Side-chain preferences of an antibody Fv modelled against a DUF3553 domain

The target was a DUF3553 domain-containing protein from Alphaproteobacteria: MAPDLMFSDSEIVTPGAWIRLPDQPDWGKGQVQSVVGPRVTVNFENRGKQVLNTHAIVLDVVQEARPPRG

The starting binder was an antibody Fv: VH: EVKLLESGGGLVQPGGSQKLSCAASGFTSGSDNSSWVRQAPGKGLEWIGEINITFENVNYTPSLKDKFIISRDNAKNTLYLQMSKVRSEDTALYYCAREGYNGRLYWGQGTTLTVSS VL: DIVMTQAAFSNPVTLGTSASISCRSSKSINNPIVMSVVYWYLQKPGQSPQLLIYQDSIRASGVPDRFSSSGSGTDFTLRISRVEAEDVGVYYCAQLYDSLHTFGGGTKLEIK

Modelled complex:
């Protein structure tokens, strides 16, 4: 299998990106709403809006953010 | 310019229904969460609920869950608050609020619902 | 459910001195994954609420550094140094945890 073109790295997470938490698979996909220092606010498919500490979790970027319009 | 404008308030009889609207403009993303907050005369702020615009699910303050329905119309960039079985305690100034990319919450000026008793 | 408690009035303050506004949560959050974060708002007379502090300690754009917050567990404090006349209004704390946003009852700042 080709190497995964998606990379999990909390330092490159930006608003609009799609992520998953591998340790919380039942939360589903999440879309990043904001990044404030080590804190990432995410809307999860199955867990609603959560504020996460990136120093305490592992996340995978499923799809990078598209540039904002305007 | 980010702008939120609530409408649809007015006088309503106890037991009636009402639908409030919040028109949004100046936002560059459809992924921002939006909320309704109310303030009864002389009282504090009460969060009603928030729509997760990404997945269209809504989280409500638990005690208010059966009274309110939050919904949206993406084509009109408009958030709605549907109320049923209103009581005099529902008399309040109703604000919508929307989260921007920087985590800042933007508020409208509110629309007043008055429930006559 | 979380309840956020504030006294309805601060101690009256003299212009140019410091004020503290306290907020107490009914529940201490110890979740290693999901954070509980505290917000502070000011509602000036006749205006919509305005954000002062978000995510515990970060000042919103345009908010002067004489506003600061502190606290942990269940006890949170907004401190206003060198109070100005424009600071009059009602201060609300709010806690965001697990998709719920809970406001305190508000504390009115009074000037002597």
């Amino acid at each position: 299998m080709a190497p995964d073109l998606m990379f999990s790295d909390s330092e490159i997470v930006t608003p609009g990106a799609w992520i998953r938490l591998p340790d919380q698979p039942d939360w589903g996909k999440g879309q990043v709403q904001s990044v404030v220092g080590p804190r990432v606010t995410v809307n999860f498919e199955n867990r609603g809006k959560q504020v996460l500490n990136t120093h305490a979790i592992v996340l995978d970027v499923v799809q990078e953010a598209r540039p904002p319009r305007g | 310019e980010v702008k939120l404008l609530e409408s649809g308030g007015g006088l309503v009889q106890p037991g009636g229904s009402q639908k409030l609207s919040c028109a949004a403009s100046g936002f560059t993303s459809g992924s921002d969460n939006s909320s309704w907050v109310r303030q009864a005369p002389g009282k504090g702020l009460e969060w009603i609920g928030e729509i997760n615009i990404t997945f269209e699910n809504v989280n409500y303050t638990p005690s208010l869950k059966d009274k309110f329905i939050i919904s949206r119309d993406n084509a009109k960039n408009t958030l709605y608050l549907q109320m049923s079985k209103v009581r005099s305690e529902d008399t309040a100034l109703y604000y919508c609020a929307r989260e921007g990319y920087n985590g800042r919450l933007y508020w409208g000026q509110g629309t007043t619902l008055t429930v006559s008793s | 459910d979380i309840v956020m408690t504030q006294a309805a009035f601060s101690n009256p303050v003299t212009l140019g001195t410091s004020a503290s506004i306290s907020c107490r949560s009914s529940k201490s959050i110890n979740n290693p994954i999901v954070m509980s974060v505290v917000y502070w708002y000011l509602q000036k007379p006749g205006q919509s609420p305005q954000l002062l502090i978000y995510q515990d300690s970060i000042r919103a754009s345009g908010v002067p550094d004489r506003f600061s917050s502190s606290g942990s567990g269940t006890d949170f404090t907004l401190r206003i140094s060198r109070v100005e006349a424009e600071d009059v209004g009602v201060y609300y704390c709010a806690q965001l945890y697990d998709s719920l946003h809970t406001f305190g009852g508000g504390t009115k700042l009074e000037i002597k």

Residues are numbered sequentially along each chain. Binder residues are marked heavy or light, and all others belong to the target. Every structure and binding outcome described here was computed, and none was measured.

The site lay mainly on the target's strands. The heavy chain covered W18, Q31 and N43, while heavy E50 and heavy E99 formed salt bridges with K49. The light chain reached V36 and R39 and ran along the stretch from R47 to N53, where light M35 and light S99 paired with the target's backbone.

In the first step, introducing heavy N52D into CDR-H2 raised the predicted affinity. The asparagine had packed against N43 and hydrogen-bonded to it, whereas the similarly sized aspartate kept only the packing. Nearby, heavy S31 and heavy T54 gained contacts with Q33, so the benefit may have come from the surrounding loops settling differently. This variant became the current lead.

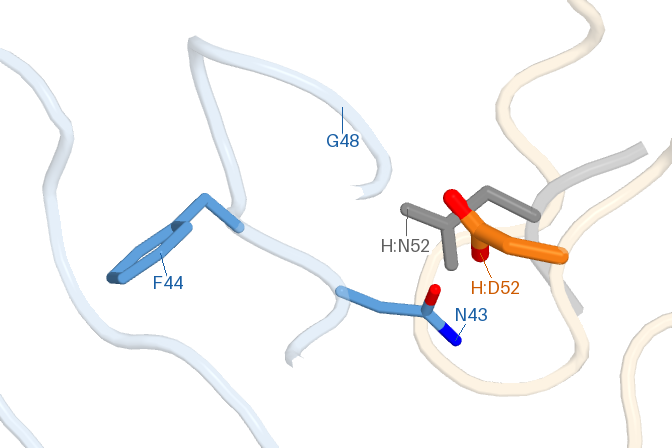
Heavy N52D is shown with target N43, F44 and G48, with the old side chain in gray, the new one in orange and the target's residues in blue. Each close-up shows one of several predicted models, with close polar atoms joined by dashes; some don't hold up in repeat predictions, and the text doesn't count them.

Next to the current lead, a variant with heavy S31T, I53E and N57R was predicted to bind better. Threonine, a methyl group larger than serine, extended the CDR-H1 packing from Q33 to Q31. Heavy E53 made no lasting contact where isoleucine had made little, and heavy R57 preserved a hydrogen bond to the E45 backbone. CDR-H3 also engaged Q33, although heavy T54 lost contacts. No single swap could be credited, and all three were carried forward.

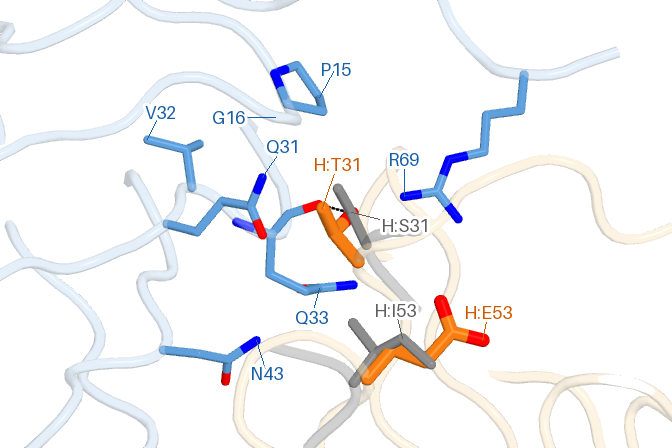
Heavy S31T and I53E are shown with target P15, G16, Q31, V32, Q33 and N43.

Light Q55E with I58V, both in CDR-L2, was predicted to leave binding about unchanged. The glutamate added a salt bridge with R39 and hydrogen bonds to S34 and T41, but the shorter valine only grazed V36, where isoleucine had packed. Some heavy-chain contacts also lapsed. Gains and losses may have cancelled, and the current lead stayed.

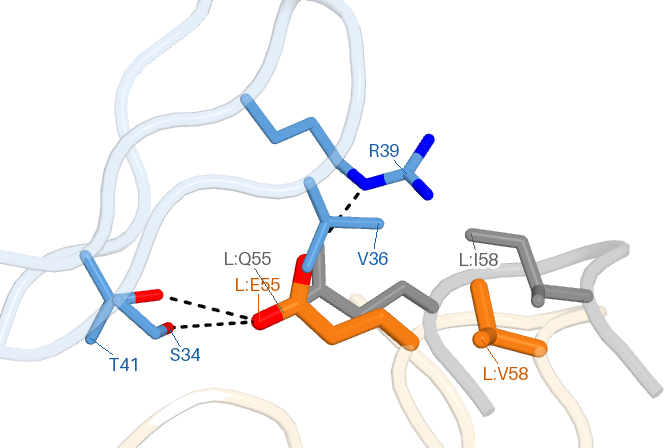
Light Q55E and I58V are shown with target S34, V36, R39 and T41.

The next step examined heavy F55I, E99T and Y101K, which together greatly diminished predicted binding. The phenylalanine in CDR-H2 had spread over W18, N43, F44 and E45, but isoleucine reached only W18 and N43. In CDR-H3, threonine could not replace the salt bridge to K49, and lysine gave up the tyrosine's packing on P15. Any of these losses could have mattered, and the swaps were discarded.

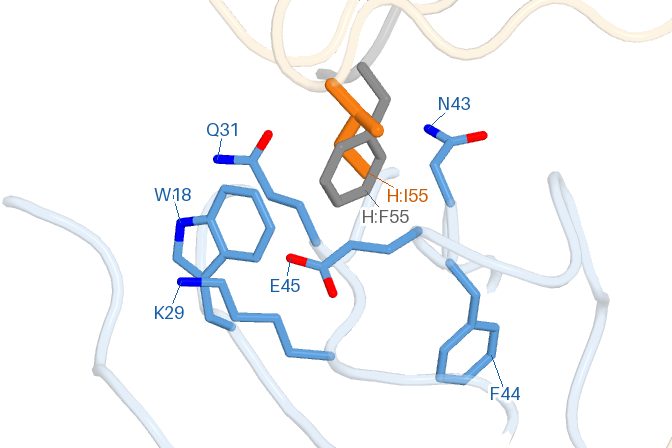
Heavy F55I is shown with target W18, K29, Q31, N43, F44 and E45.

Introducing heavy N33Y and D52L with light Y54V lowered the predicted affinity. The bulky tyrosine in CDR-H1 traded a hydrogen bond to N43 for contacts with Q33 and K49. Heavy L52 still packed on N43, but set a nonpolar side chain against its amide. In the light framework, valine lost the tyrosine's contact with V36. Poorer polar pairing around N43 was one possible cause, and the current lead was retained.

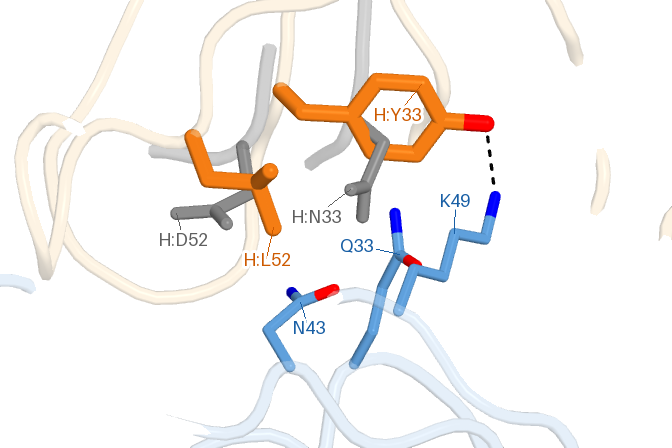
Heavy N33Y and D52L are shown with target Q33, N43 and K49.

Compared with the current lead, the light D98E variant bound worse in the prediction. This CDR-L3 aspartate had formed a salt bridge with R47 and a hydrogen bond with Q50. Glutamate held on to Q50 but lost R47, and heavy E99 slipped from Q33. Since the charge was unchanged, the extra methylene probably misplaced the carboxylate. The aspartate was kept.

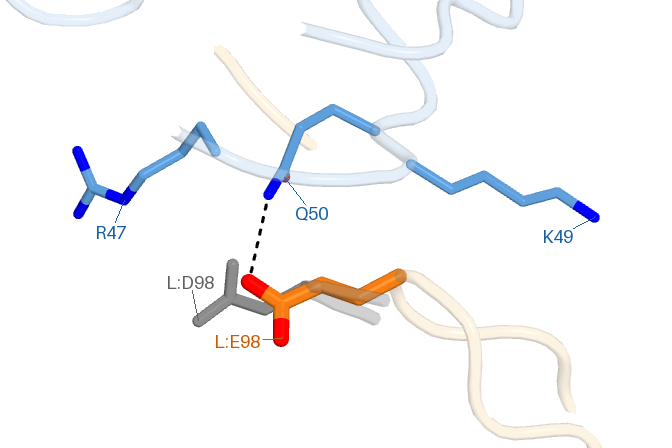
Light D98E is shown with target R47, K49 and Q50.

Light M35W, in CDR-L1, was predicted to weaken binding. Methionine had lain across R39, V51, L52 and N53. Tryptophan kept the backbone pairing with V51, reached P38 and hydrogen-bonded to N53, but stopped packing on V51 and L52. A flexible chain seemed to follow this surface better than the large, rigid indole, and methionine remained.

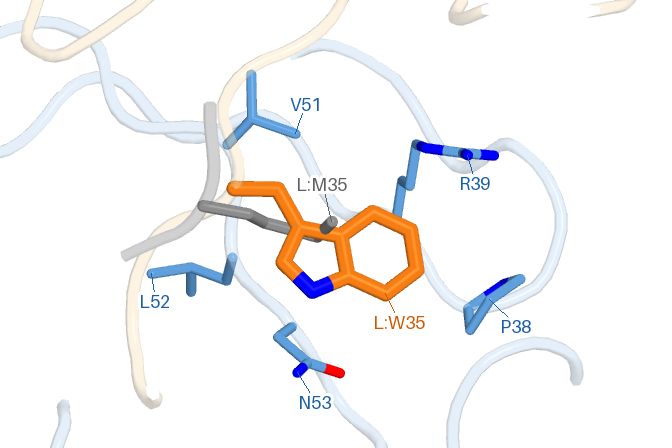
Light M35W is shown with target P38, R39, V51, L52 and N53.

Heavy T31S, E50G and Y101H were examined together, and predicted binding fell sharply. Serine lost the packing on Q31 and Q33, while glycine removed the CDR-H2 salt bridge to K49. Histidine left P15 for Q33 and K49 in a shifted pose. Taking an acid away from K49 was a plausible cause, though it was not isolated. None of the swaps was kept.

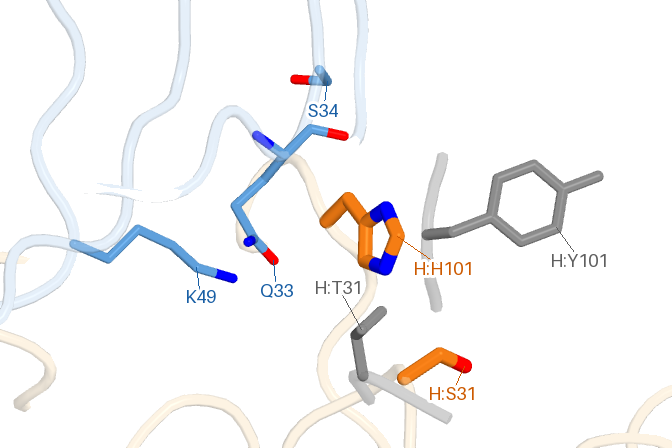
Heavy Y101H and T31S are shown with target Q33, S34 and K49, with the old binder laid onto the new pose.

Introducing heavy F55S and G103L reduced the expected affinity. Serine gave up the ring's broad contact around W18 and merely brushed E45, and the salt bridge from heavy E50 to K49 disappeared. Leucine in CDR-H3 packed on V36, which glycine had hardly reached, but this apparently did not compensate. The current lead stood.

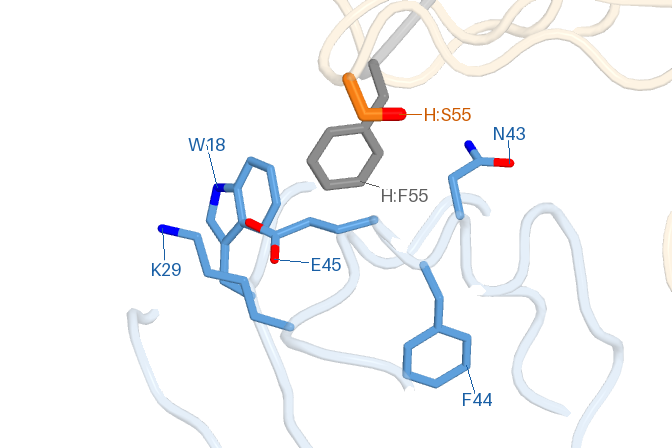
Heavy F55S is shown with target W18, K29, N43, F44 and E45.

Beside the current lead, the heavy Y101L variant was predicted to bind worse. Tyrosine had rested on P15, whereas leucine only skimmed that residue and Q33, S34 and V35. Aromatic rings pack well against proline, and this lone swap suggested that the contact was valuable. Tyrosine was retained.

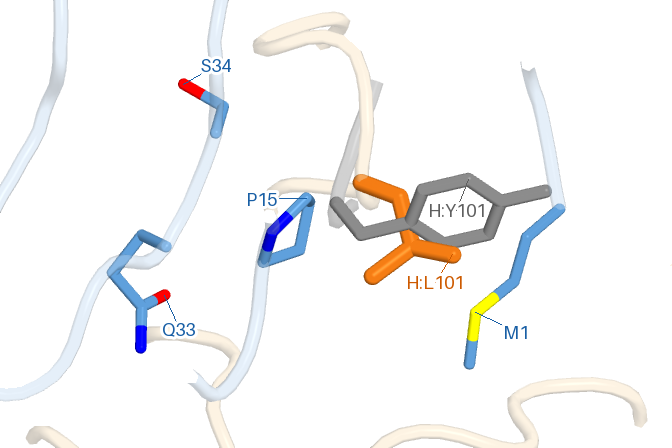
Heavy Y101L is shown with target M1, P15, Q33 and S34.

Heavy F55S with G103R was predicted to weaken binding severely. The complex could not be modelled reliably, so the new contacts were unknown. The earlier pairing of heavy F55S with G103L had been less damaging, which suggested that a long, positive side chain near S34 and V36 was harder to accommodate than leucine. The pair was dropped.

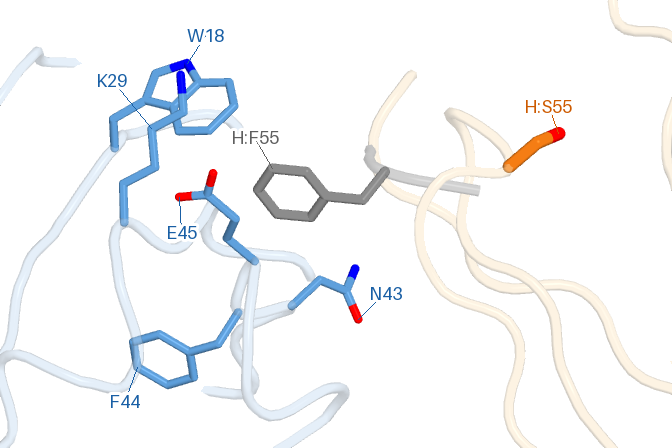
Heavy F55S is shown with target W18, K29, N43, F44 and E45, with the variant laid onto the earlier design's pose.

The following step examined heavy T31V with E99D, and predicted binding was enhanced. Valine, similar in shape to threonine, kept the packing on Q31 and Q33. Aspartate preserved the salt bridge to K49 and the backbone hydrogen bond to Q33, and replaced packing on Q33 with a side-chain hydrogen bond. Heavy N33 also bonded to Q33. The shorter acid may have organized this polar network better, although its effect could not be separated from the valine's. Both swaps entered the current lead.

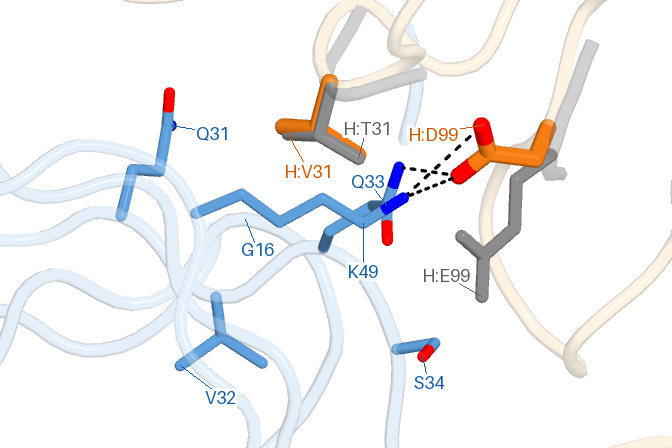
Heavy T31V and E99D are shown with target G16, Q31, V32, Q33, S34 and K49.

Introducing heavy D99H and light Q55L lowered the modelled affinity. Histidine, lacking the negative charge, lost the salt bridge to K49 and the hydrogen bonds to Q33. Leucine packed on V36 and R39, but the hydrogen bond to R39 lapsed. These polar losses probably outweighed the added packing, and neither swap was adopted.

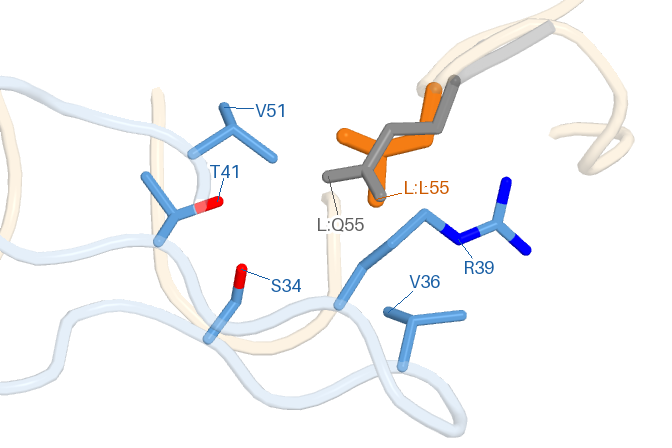
Light Q55L is shown with target S34, V36, R39, T41 and V51.

Against the current lead, the variant with heavy V31A and light I58T was predicted to bind about equally well. Alanine still packed on Q31 and Q33, and its backbone bonded to N43, while threonine still met V36. Heavy N33 and heavy D99 lost hydrogen bonds to Q33 as heavy T54 gained contact with N43. Both swapped positions appeared to tolerate smaller residues, but the current lead was unchanged.

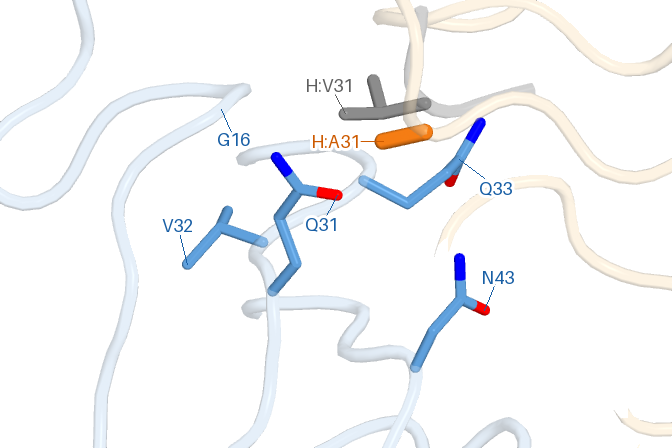
Heavy V31A is shown with target G16, Q31, V32, Q33 and N43.

Heavy V31N, N33D and G100R were together predicted to weaken binding. The new asparagine bonded to V32 and Q33 but left Q31, and the arginine made only glancing contact. Heavy D33 gave up N43 and formed a salt bridge with K49, while heavy D99 lost its bonds to both K49 and Q33. The added acid may therefore have displaced an existing partner instead of reinforcing it. These swaps were set aside.

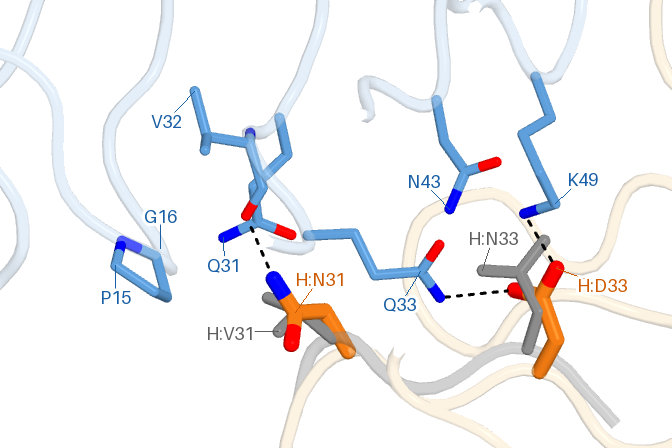
Heavy V31N and N33D are shown with target P15, G16, Q31, V32, Q33, N43 and K49.

Light V34D, V37Y and I58F were examined next, and predicted binding was greatly diminished. No dependable pose emerged to explain the result. In the current lead, light V34 packed on W27 and Q50, light V37 on V51, and light I58 on V36. A charge and two large rings may have fitted these largely nonpolar contacts poorly, and the original residues stayed.

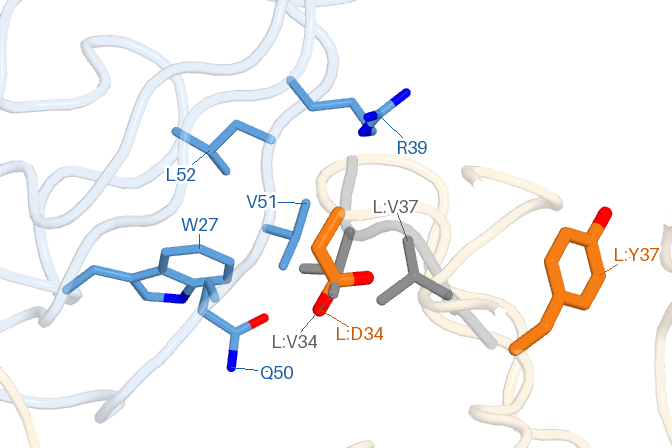
Light V34D and V37Y are shown with target W27, R39, Q50, V51 and L52.

Introducing heavy D99Y with light M35F and V37W sharply lowered the predicted affinity. Tyrosine packed on K49 but lost the salt bridge and the bonds to Q33, and neighboring heavy-chain contacts with Q33 and N43 rearranged. Both light-chain rings kept their predecessors' contacts. This pointed toward the missing acid, although crowding around V51 could not be excluded. The variant was not adopted.

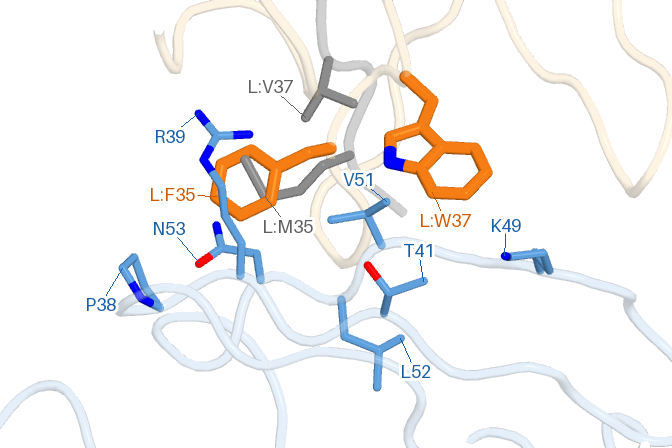
Light M35F and V37W are shown with target P38, R39, T41, K49, V51, L52 and N53.

The best design overall carried heavy S31V (by way of threonine), N52D, I53E, N57R and E99D, with the light chain unchanged. Its interface was modelled with confidence, and it was predicted to bind far better than the starting Fv.

Its sequence was: VH: EVKLLESGGGLVQPGGSQKLSCAASGFTSGVDNSSWVRQAPGKGLEWIGEIDETFERVNYTPSLKDKFIISRDNAKNTLYLQMSKVRSEDTALYYCARDGYNGRLYWGQGTTLTVSS VL: DIVMTQAAFSNPVTLGTSASISCRSSKSINNPIVMSVVYWYLQKPGQSPQLLIYQDSIRASGVPDRFSSSGSGTDFTLRISRVEAEDVGVYYCAQLYDSLHTFGGGTKLEIK

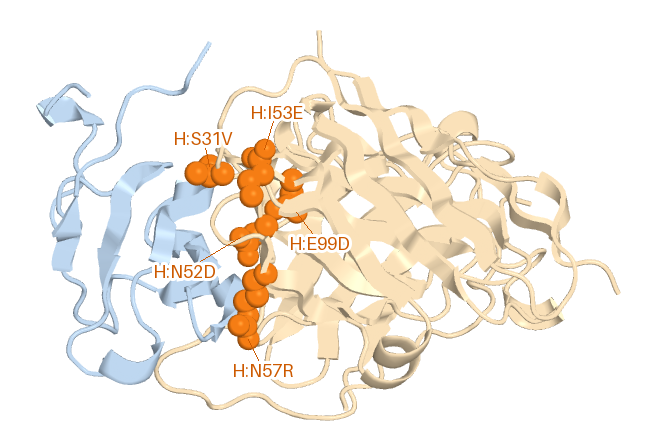
The whole final complex is shown with the target in pale blue, the binder in pale orange and the side chains that differ from the start as orange spheres.

Taken together, the predictions favored acids at heavy 50 and heavy 99 facing K49, with aspartate at the latter also bonding to Q33. Around Q31, Q33 and N43 they favored compact side chains: a small residue such as valine at heavy 31, asparagine at heavy 33 and aspartate at heavy 52. Aromatic rings were preferred at heavy 55, over W18 and F44, and at heavy 101, against P15. In the light chain they favored aspartate at position 98 for R47, methionine at 35 along V51 and L52, and valines at 34 and 37, while positions 55 and 58 allowed some variation.

Single swaps argued against lengthening light D98, placing tryptophan at light 35 or replacing the ring at heavy 101 with leucine. Combined swaps argued, less directly, against removing either acid from K49, shrinking heavy F55, placing arginine at heavy 103, or adding charge or bulk at the light-chain valines.